The target was a cold-shock domain (CSD) protein from Actinomycetes, possibly one domain of a larger chain.

Target sequence: MVTATVREWNDEEGWGVLDSPETPGGCFGHYSDIQAPGFRTLSPGQQVDLKWEAPGFKQDGYDYRAVSIAPRRA

Its binding site spanned a short helix, neighbouring strands and several loops. The binder was a 123-residue nanobody.

Starting sequence: EVQLVESGGGLVQPGGSLTLSCAASGFTGIIEQMAWYRQAPGKKRELVAGIDEDGSANYMDSVKGRFTISRDNAKNSVYLQMNSLRAEDTAVYYCATRYRLPGLRYRYGNVLWGQGTLVTVSS

This is the structural model for those sequences.
Amino acid sequence: MVTATVREWNDEEGWGVLDSPETPGGCFGHYSDIQAPGFRTLSPGQQVDLKWEAPGFKQDGYDYRAVSIAPRRA
Amino acid sequence: EVQLVESGGGLVQPGGSLTLSCAASGFTGIIEQMAWYRQAPGKKRELVAGIDEDGSANYMDSVKGRFTISRDNAKNSVYLQMNSLRAEDTAVYYCATRYRLPGLRYRYGNVLWGQGTLVTVSS
Repeated sequence: MVTATVREWNDEEGWGVLDSPETPGGCFGHYSDIQAPGFRTLSPGQQVDLKWEAPGFKQDGYDYRAVSIAPRRA
Repeated sequence: EVQLVESGGGLVQPGGSLTLSCAASGFTGIIEQMAWYRQAPGKKRELVAGIDEDGSANYMDSVKGRFTISRDNAKNSVYLQMNSLRAEDTAVYYCATRYRLPGLRYRYGNVLWGQGTLVTVSS
């Protein structure tokens, strides 16, 4: 699990890209992987705790995809 | 063929109230989450309120205490009670739903948007 920053988020389709040192090139994320109450969404620049995997194929153009996205609250 | 139909928008004076409704029809899947977004002319679309499978709700800060989201799972419907309306609440309000289809195991859910309903708050 690593700290990641949301690069972009497409609200209409419910997916985006997360950046972290462990996922060079970016990590595909989907609202289905967000661990939060309420309507699950992310914002560019938001910090999250990311569990990722490298599935051995490209997920929507990315070598990495999220397994769990936990939004941080300070 | 899932469709979302919003209703309840209109013209109201500051301090007034409106109730927005959104019903999912033609639906055979499992609705996970439902939300209301709004977009004022020249502004970005923003999440107003959302409600999850368990009934837990979240709100944008500027509407807390004035707006209430609720859902009726038997009717596949979501509602937004808007009280103490202000001019800055003027926008097109969009219903959004997230759902899964039965049968096959899918990794990801699906998102569906309504067409929008206009709310105008003007004296």

Residues are numbered sequentially along each chain, not by an antibody scheme. All structures and changes in binding were computed rather than measured.

Initially, the binder's CDR1, CDR2 and framework gathered around the target loop G38–R40. CDR3 met target Y31 and S32 in the helix and F28, H30, E53 and R65 on the strands. Each trial mutated the baseline, meaning the best design so far.

## Trial 1: M34, R98, P102 and N110

Under M34→G/R98→Q/P102→L/N110→H, the predicted interface became stronger. Binder Q98 kept arginine's packing against target Y31 and F39 and its hydrogen bond to the R40 backbone, and added packing against R40. Binder H110 preserved a backbone hydrogen bond to target Y31, while G34 and L102 made no lasting contact.

Nearby, binder E32 gained a salt bridge to target R40 and binder A96 reached target F39, although binder Q33 lost its hydrogen bonds to the target backbone. Removing a positive charge beside R40 plausibly helped, but no mutation was tested alone. All four were carried forward.

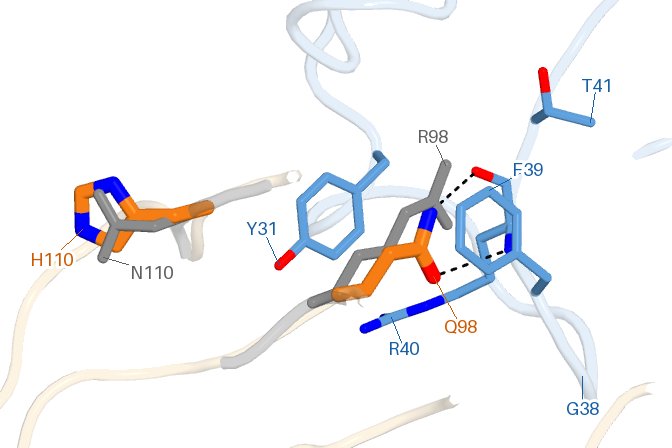
R98→Q and N110→H, with old side chains gray, new ones orange, and target residues including Y31, F39 and R40 blue. In every panel, a dashed line is a polar contact in that particular model; the text counts only contacts that most of the models share.

## Trial 2: Q33

Introduced into the baseline, Q33→N produced a gain in predicted binding. This CDR1 residue still rested against target G38 and F39 but gave up a hydrogen bond to R40. Binder D52 gained packing against target G38, and binder W113 a hydrogen bond to the backbone of target E12. The shorter amide may have let the surfaces settle together. N33 joined the baseline.

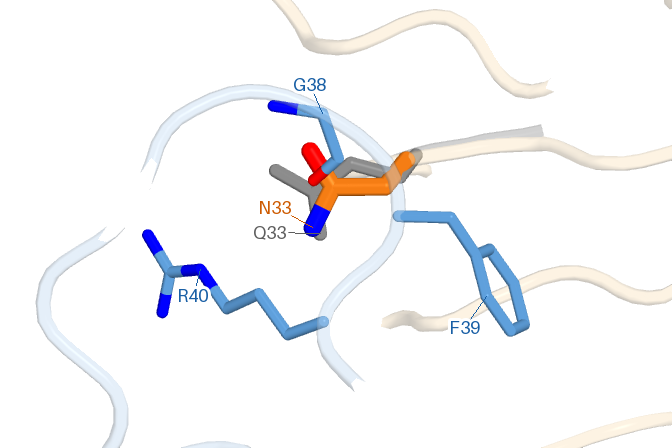
Q33→N beside target G38, F39 and R40.

## Trial 3: D52, Y99, Y108 and G109

Carrying D52→E/Y99→H/Y108→E/G109→K, the binder was predicted to bind far worse than the baseline. Binder D52 had hydrogen-bonded to the backbone of target G38. In CDR3, Y108 had lain against target F28, H30 and Q59, while the backbones of Y99 and G109 bonded to the target's H30–S32 stretch. The variant could not be placed reliably, so no new contacts explained the loss. It was dropped.

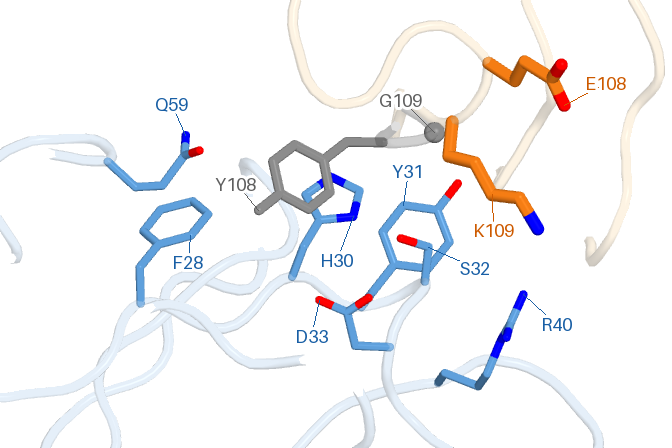
G109→K and Y108→E near target F28, H30, S32 and Q59.

## Trial 4: T28, G34, N58 and Y108

As for the T28→G/G34→M/N58→T/Y108→R variant, it bound worse in the prediction. Binder G28 had no stable contact, and M34 and T58 only grazed the target. R108 still packed against target F28 and H30 and hydrogen-bonded to Q59, but its neighbour R107 lost a salt bridge to target E53 and packing against R65. A second arginine may have unsettled the first, though the other mutations could have contributed. The baseline stood.

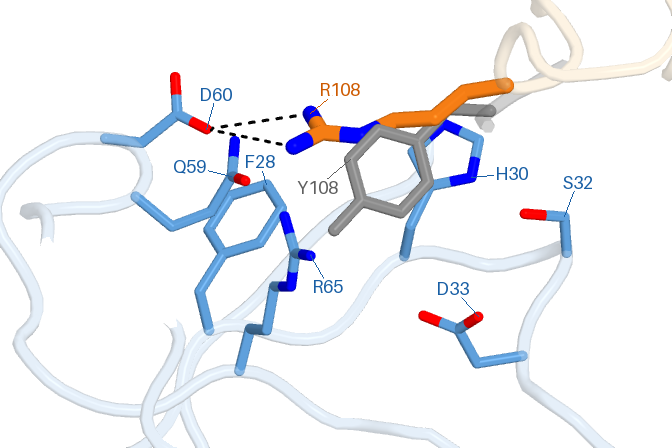
Y108→R among target F28, H30, Q59 and R65.

## Trial 5: R107

Under R107→Q, the modelled interface became far weaker. The CDR3 arginine had paired with target E53, lain against R65 despite their like charges, and hydrogen-bonded to the backbone of A66. Glutamine kept none of this, and binder Y108 also lost target Q59. This lone mutation suggested that arginine's charge and reach anchored this part of the loop. R107 stayed.

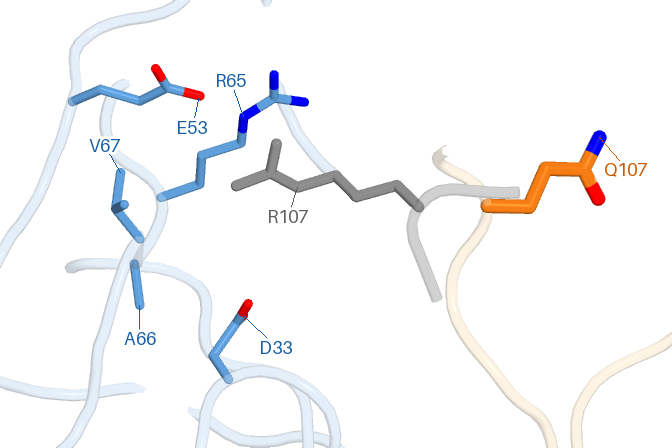
R107→Q with target E53, R65 and A66.

## Trial 6: N33, T97, Y108 and G109

Introduced into the baseline, N33→I/T97→R/Y108→M/G109→E produced a large loss in predicted binding. Binder N33 and, marginally, T97 had met target F39, while Y108 and G109 had both engaged target H30. Two parts of the interface were thus altered at once, and without a dependable model of the complex the cause remained open. Nothing was kept.

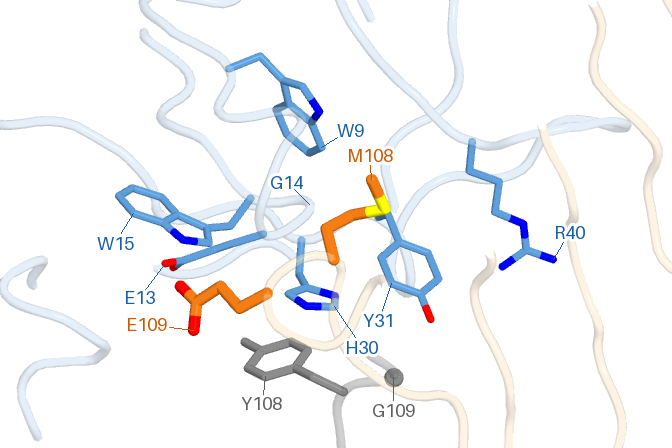
Y108→M and G109→E laid onto the baseline's pose, near target W15, H30 and Y31.

## Trial 7: G109

Carrying G109→Y, the binder was expected to bind far worse than the baseline. The glycine backbone had hydrogen-bonded to target H30 and S32, whereas the tyrosine variant found no convincing placement. Glycine permits close approach and unusual backbone angles, and a bulky ring probably interfered with one or both. That reading also fitted the lysine and glutamate variants of trials 3 and 6. G109 was retained.

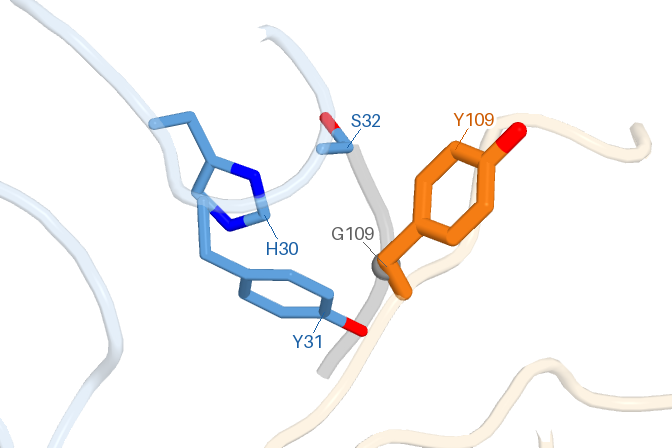
G109→Y beside target H30, Y31 and S32.

## Trial 8: G34 and Y108

For the G34→M/Y108→R variant, the prediction was weaker binding. Binder M34 merely brushed target F39, as glycine had. R108 kept the packing against target F28 and H30 and traded Q59 for a salt bridge with D60. However, binder R107 lost its hold on target R65 and A66, and binder G109 its bond to target S32. The new salt bridge apparently did not repay the disruption around it, although a cost from M34 could not be excluded. The pair was set aside.

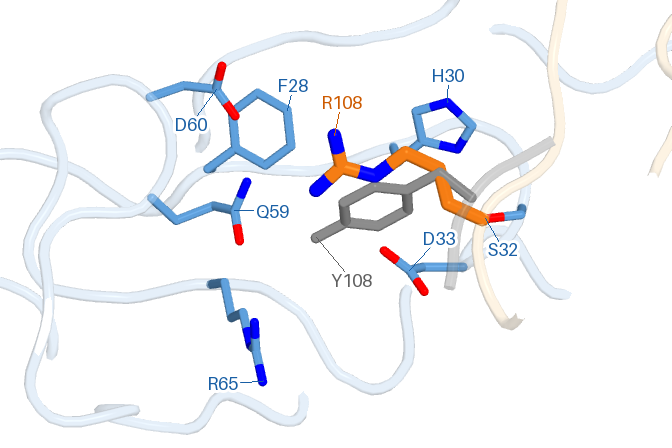
Y108→R with target F28, H30, Q59 and D60.

## Trial 9: N33 and Y108

Under N33→V/Y108→N, the computed interface became much weaker. Binder V33 preserved the packing against target G38 and F39, but N108 made none of tyrosine's contacts. Binder R107 left target E53 for D33 and H30. The contacts pointed toward position 108, where asparagine was probably too small, without ruling out harm from valine. Neither mutation went forward.

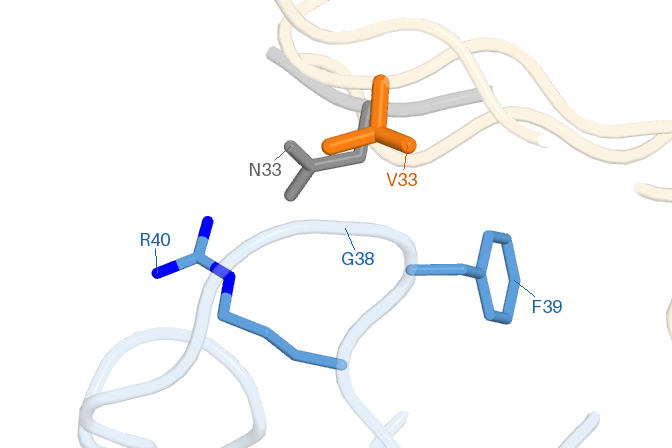
N33→V beside target G38, F39 and R40.

## Trial 10: G34, D52, Y99 and V111

Introduced into the baseline, G34→R/D52→N/Y99→L/V111→I produced a steep drop in predicted binding. Binder G34 and D52 had bordered the target's G38–F39 loop, Y99 had bonded through its backbone to target Y31, and V111 had nestled against target E13 and Y31. Crowding by arginine or isoleucine was conceivable, but the complex was too uncertain to show it. The baseline was unchanged.

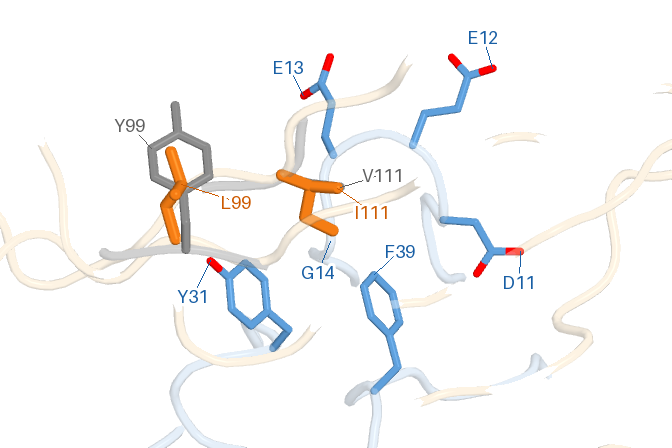
V111→I and Y99→L near target E13, Y31 and F39.

## Trial 11: Y108

Carrying Y108→H, the binder was predicted to bind much worse than the baseline. Although aromatic, histidine did not maintain the contacts with target F28, H30 and Q59. Binder R107 gained a salt bridge to target D33 but stopped packing against R65, and binder G109 lost its bond to target S32. Tyrosine's larger, less polar ring seemed both to cover this patch and to position its neighbours. Y108 remained.

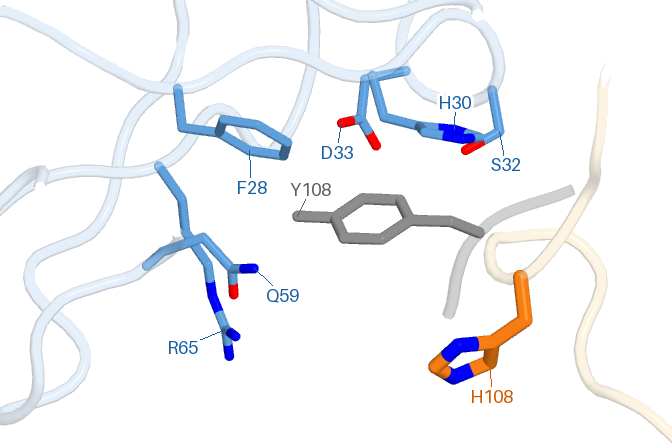
Y108→H among target F28, H30, S32 and Q59.

## Trial 12: Y99 and R107

The verdict on Y99→M/R107→K was worse predicted binding. Binder M99 kept the backbone bond to target Y31. K107 still lay against target R65, but paired with D33 instead of E53 and lacked the bond to A66. Positive charge alone therefore seemed an incomplete substitute for arginine's longer, forked side chain, though methionine's share was unknown. Both mutations were discarded.

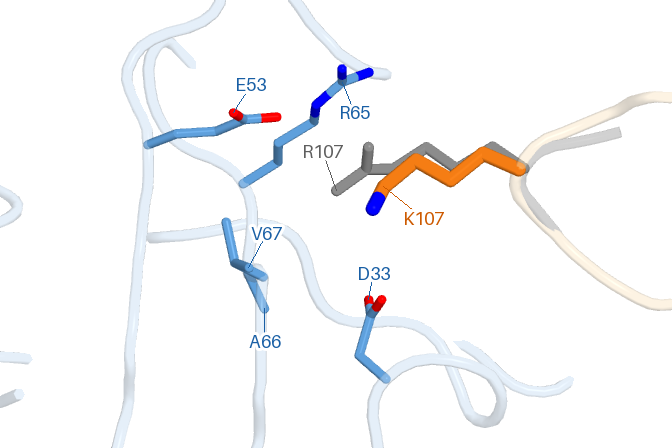
R107→K with target D33, E53, R65 and A66.

## Trial 13: E32 and V111

Under E32→R/V111→A, the predicted interface became far weaker. In the baseline, binder E32 only skimmed target Y31, while V111 packed against target E13 and Y31. Alanine may have removed useful nonpolar bulk, and arginine may have been repelled by target R40, but there was no trustworthy placement to check either idea. The baseline held.

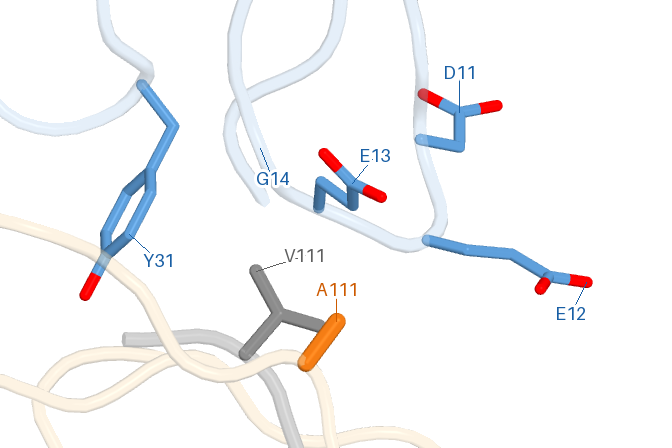
V111→A near target E12, E13 and Y31.

## Trial 14: N58 and Y106

Introduced into the baseline, N58→T/Y106→D produced a gain in computed binding. In CDR2, position 58 shifted its glancing contact from target G38 and F39 to P37 and G38. In CDR3, position 106 had no persistent contact before or after. The contacts did not explain the gain, and N58→T had also appeared in the poorer variant of trial 4, so neither mutation could be credited alone. Both were carried forward.

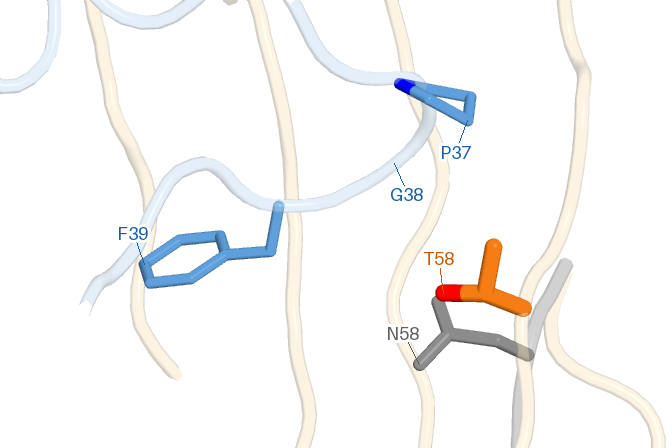
N58→T beside target P37, G38 and F39.

## Trial 15: G34, G50, Q98 and Y108

Carrying G34→E/G50→W/Q98→V/Y108→N, the binder was expected to bind far worse than the baseline. Both binder glycines had lain at the edge of target F39, and Q98 had contacted target Y31, F39 and R40. Larger side chains may have crowded that loop, and N108 had already lost tyrosine's contacts in trial 9. No reliable complex emerged to distinguish these possibilities, and the variant was dropped.

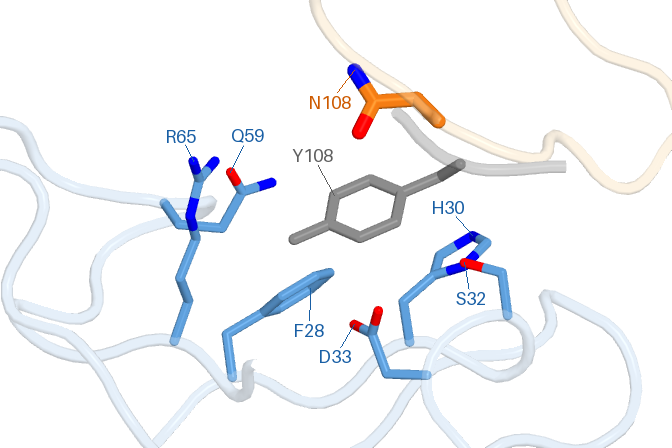
Y108→N with target F28, H30 and Q59.

## Trial 16: A35, T97, Y108 and G109

As for A35→L/T97→I/Y108→V/G109→V, its predicted binding was far worse. Binder A35 had packed against target F39, with T97 at the margin, while Y108 and G109 held the region around target H30. The new contacts could not be established. Losing G109 might have sufficed, given trial 7, but it was not isolated here. None of the mutations was adopted.

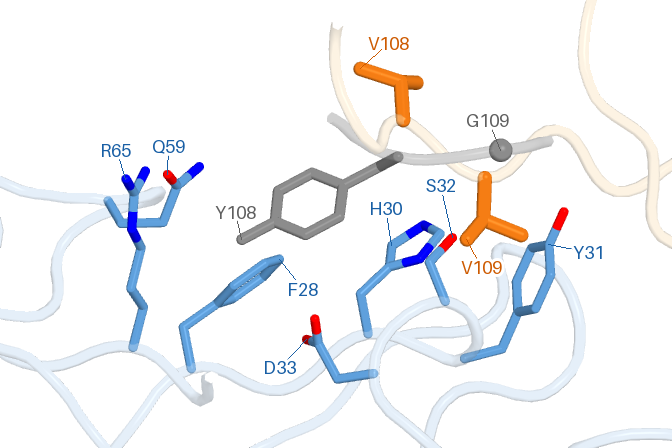
G109→V and Y108→V laid onto the baseline's pose, near target F28, H30, S32 and Q59.

## The resulting design

The best design was that of trial 14, predicted to bind far better than the start. It carried Q33→N/M34→G/N58→T/R98→Q/P102→L/Y106→D/N110→H.

Final sequence: EVQLVESGGGLVQPGGSLTLSCAASGFTGIIENGAWYRQAPGKKRELVAGIDEDGSATYMDSVKGRFTISRDNAKNSVYLQMNSLRAEDTAVYYCATQYRLLGLRDRYGHVLWGQGTLVTVSS

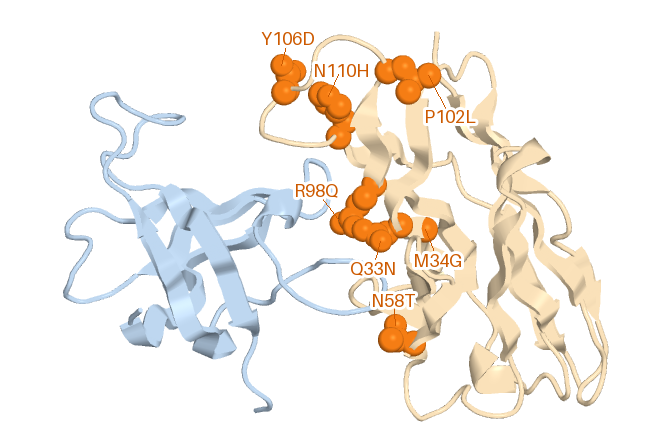
The final complex, with the target pale blue, the binder pale orange and side chains that differ from the start as orange spheres.

The predictions most clearly favored three consecutive CDR3 residues, each supported by a single mutation. Arginine at 107 reached target E53, R65 and A66, tyrosine at 108 covered F28, H30 and Q59, and glycine at 109 bonded through its backbone to H30 and S32.

Around target G38–R40, they favored the compact amide N33 over glutamine. With less direct evidence, they also favored a binder with neutral Q98, hydrogen-bonding D52 and small residues at 34, 35 and 50. Binder V111 supplied packing against target Y31, while positions 99 and 110 bonded to it through their backbones.

The changes to avoid, by these predictions, were replacing R107 or Y108, even with similar side chains, giving position 109 a side chain, and probably adding bulk around target F39. New salt bridges to target D33 or D60 did not rescue variants that had lost the original CDR3 contacts.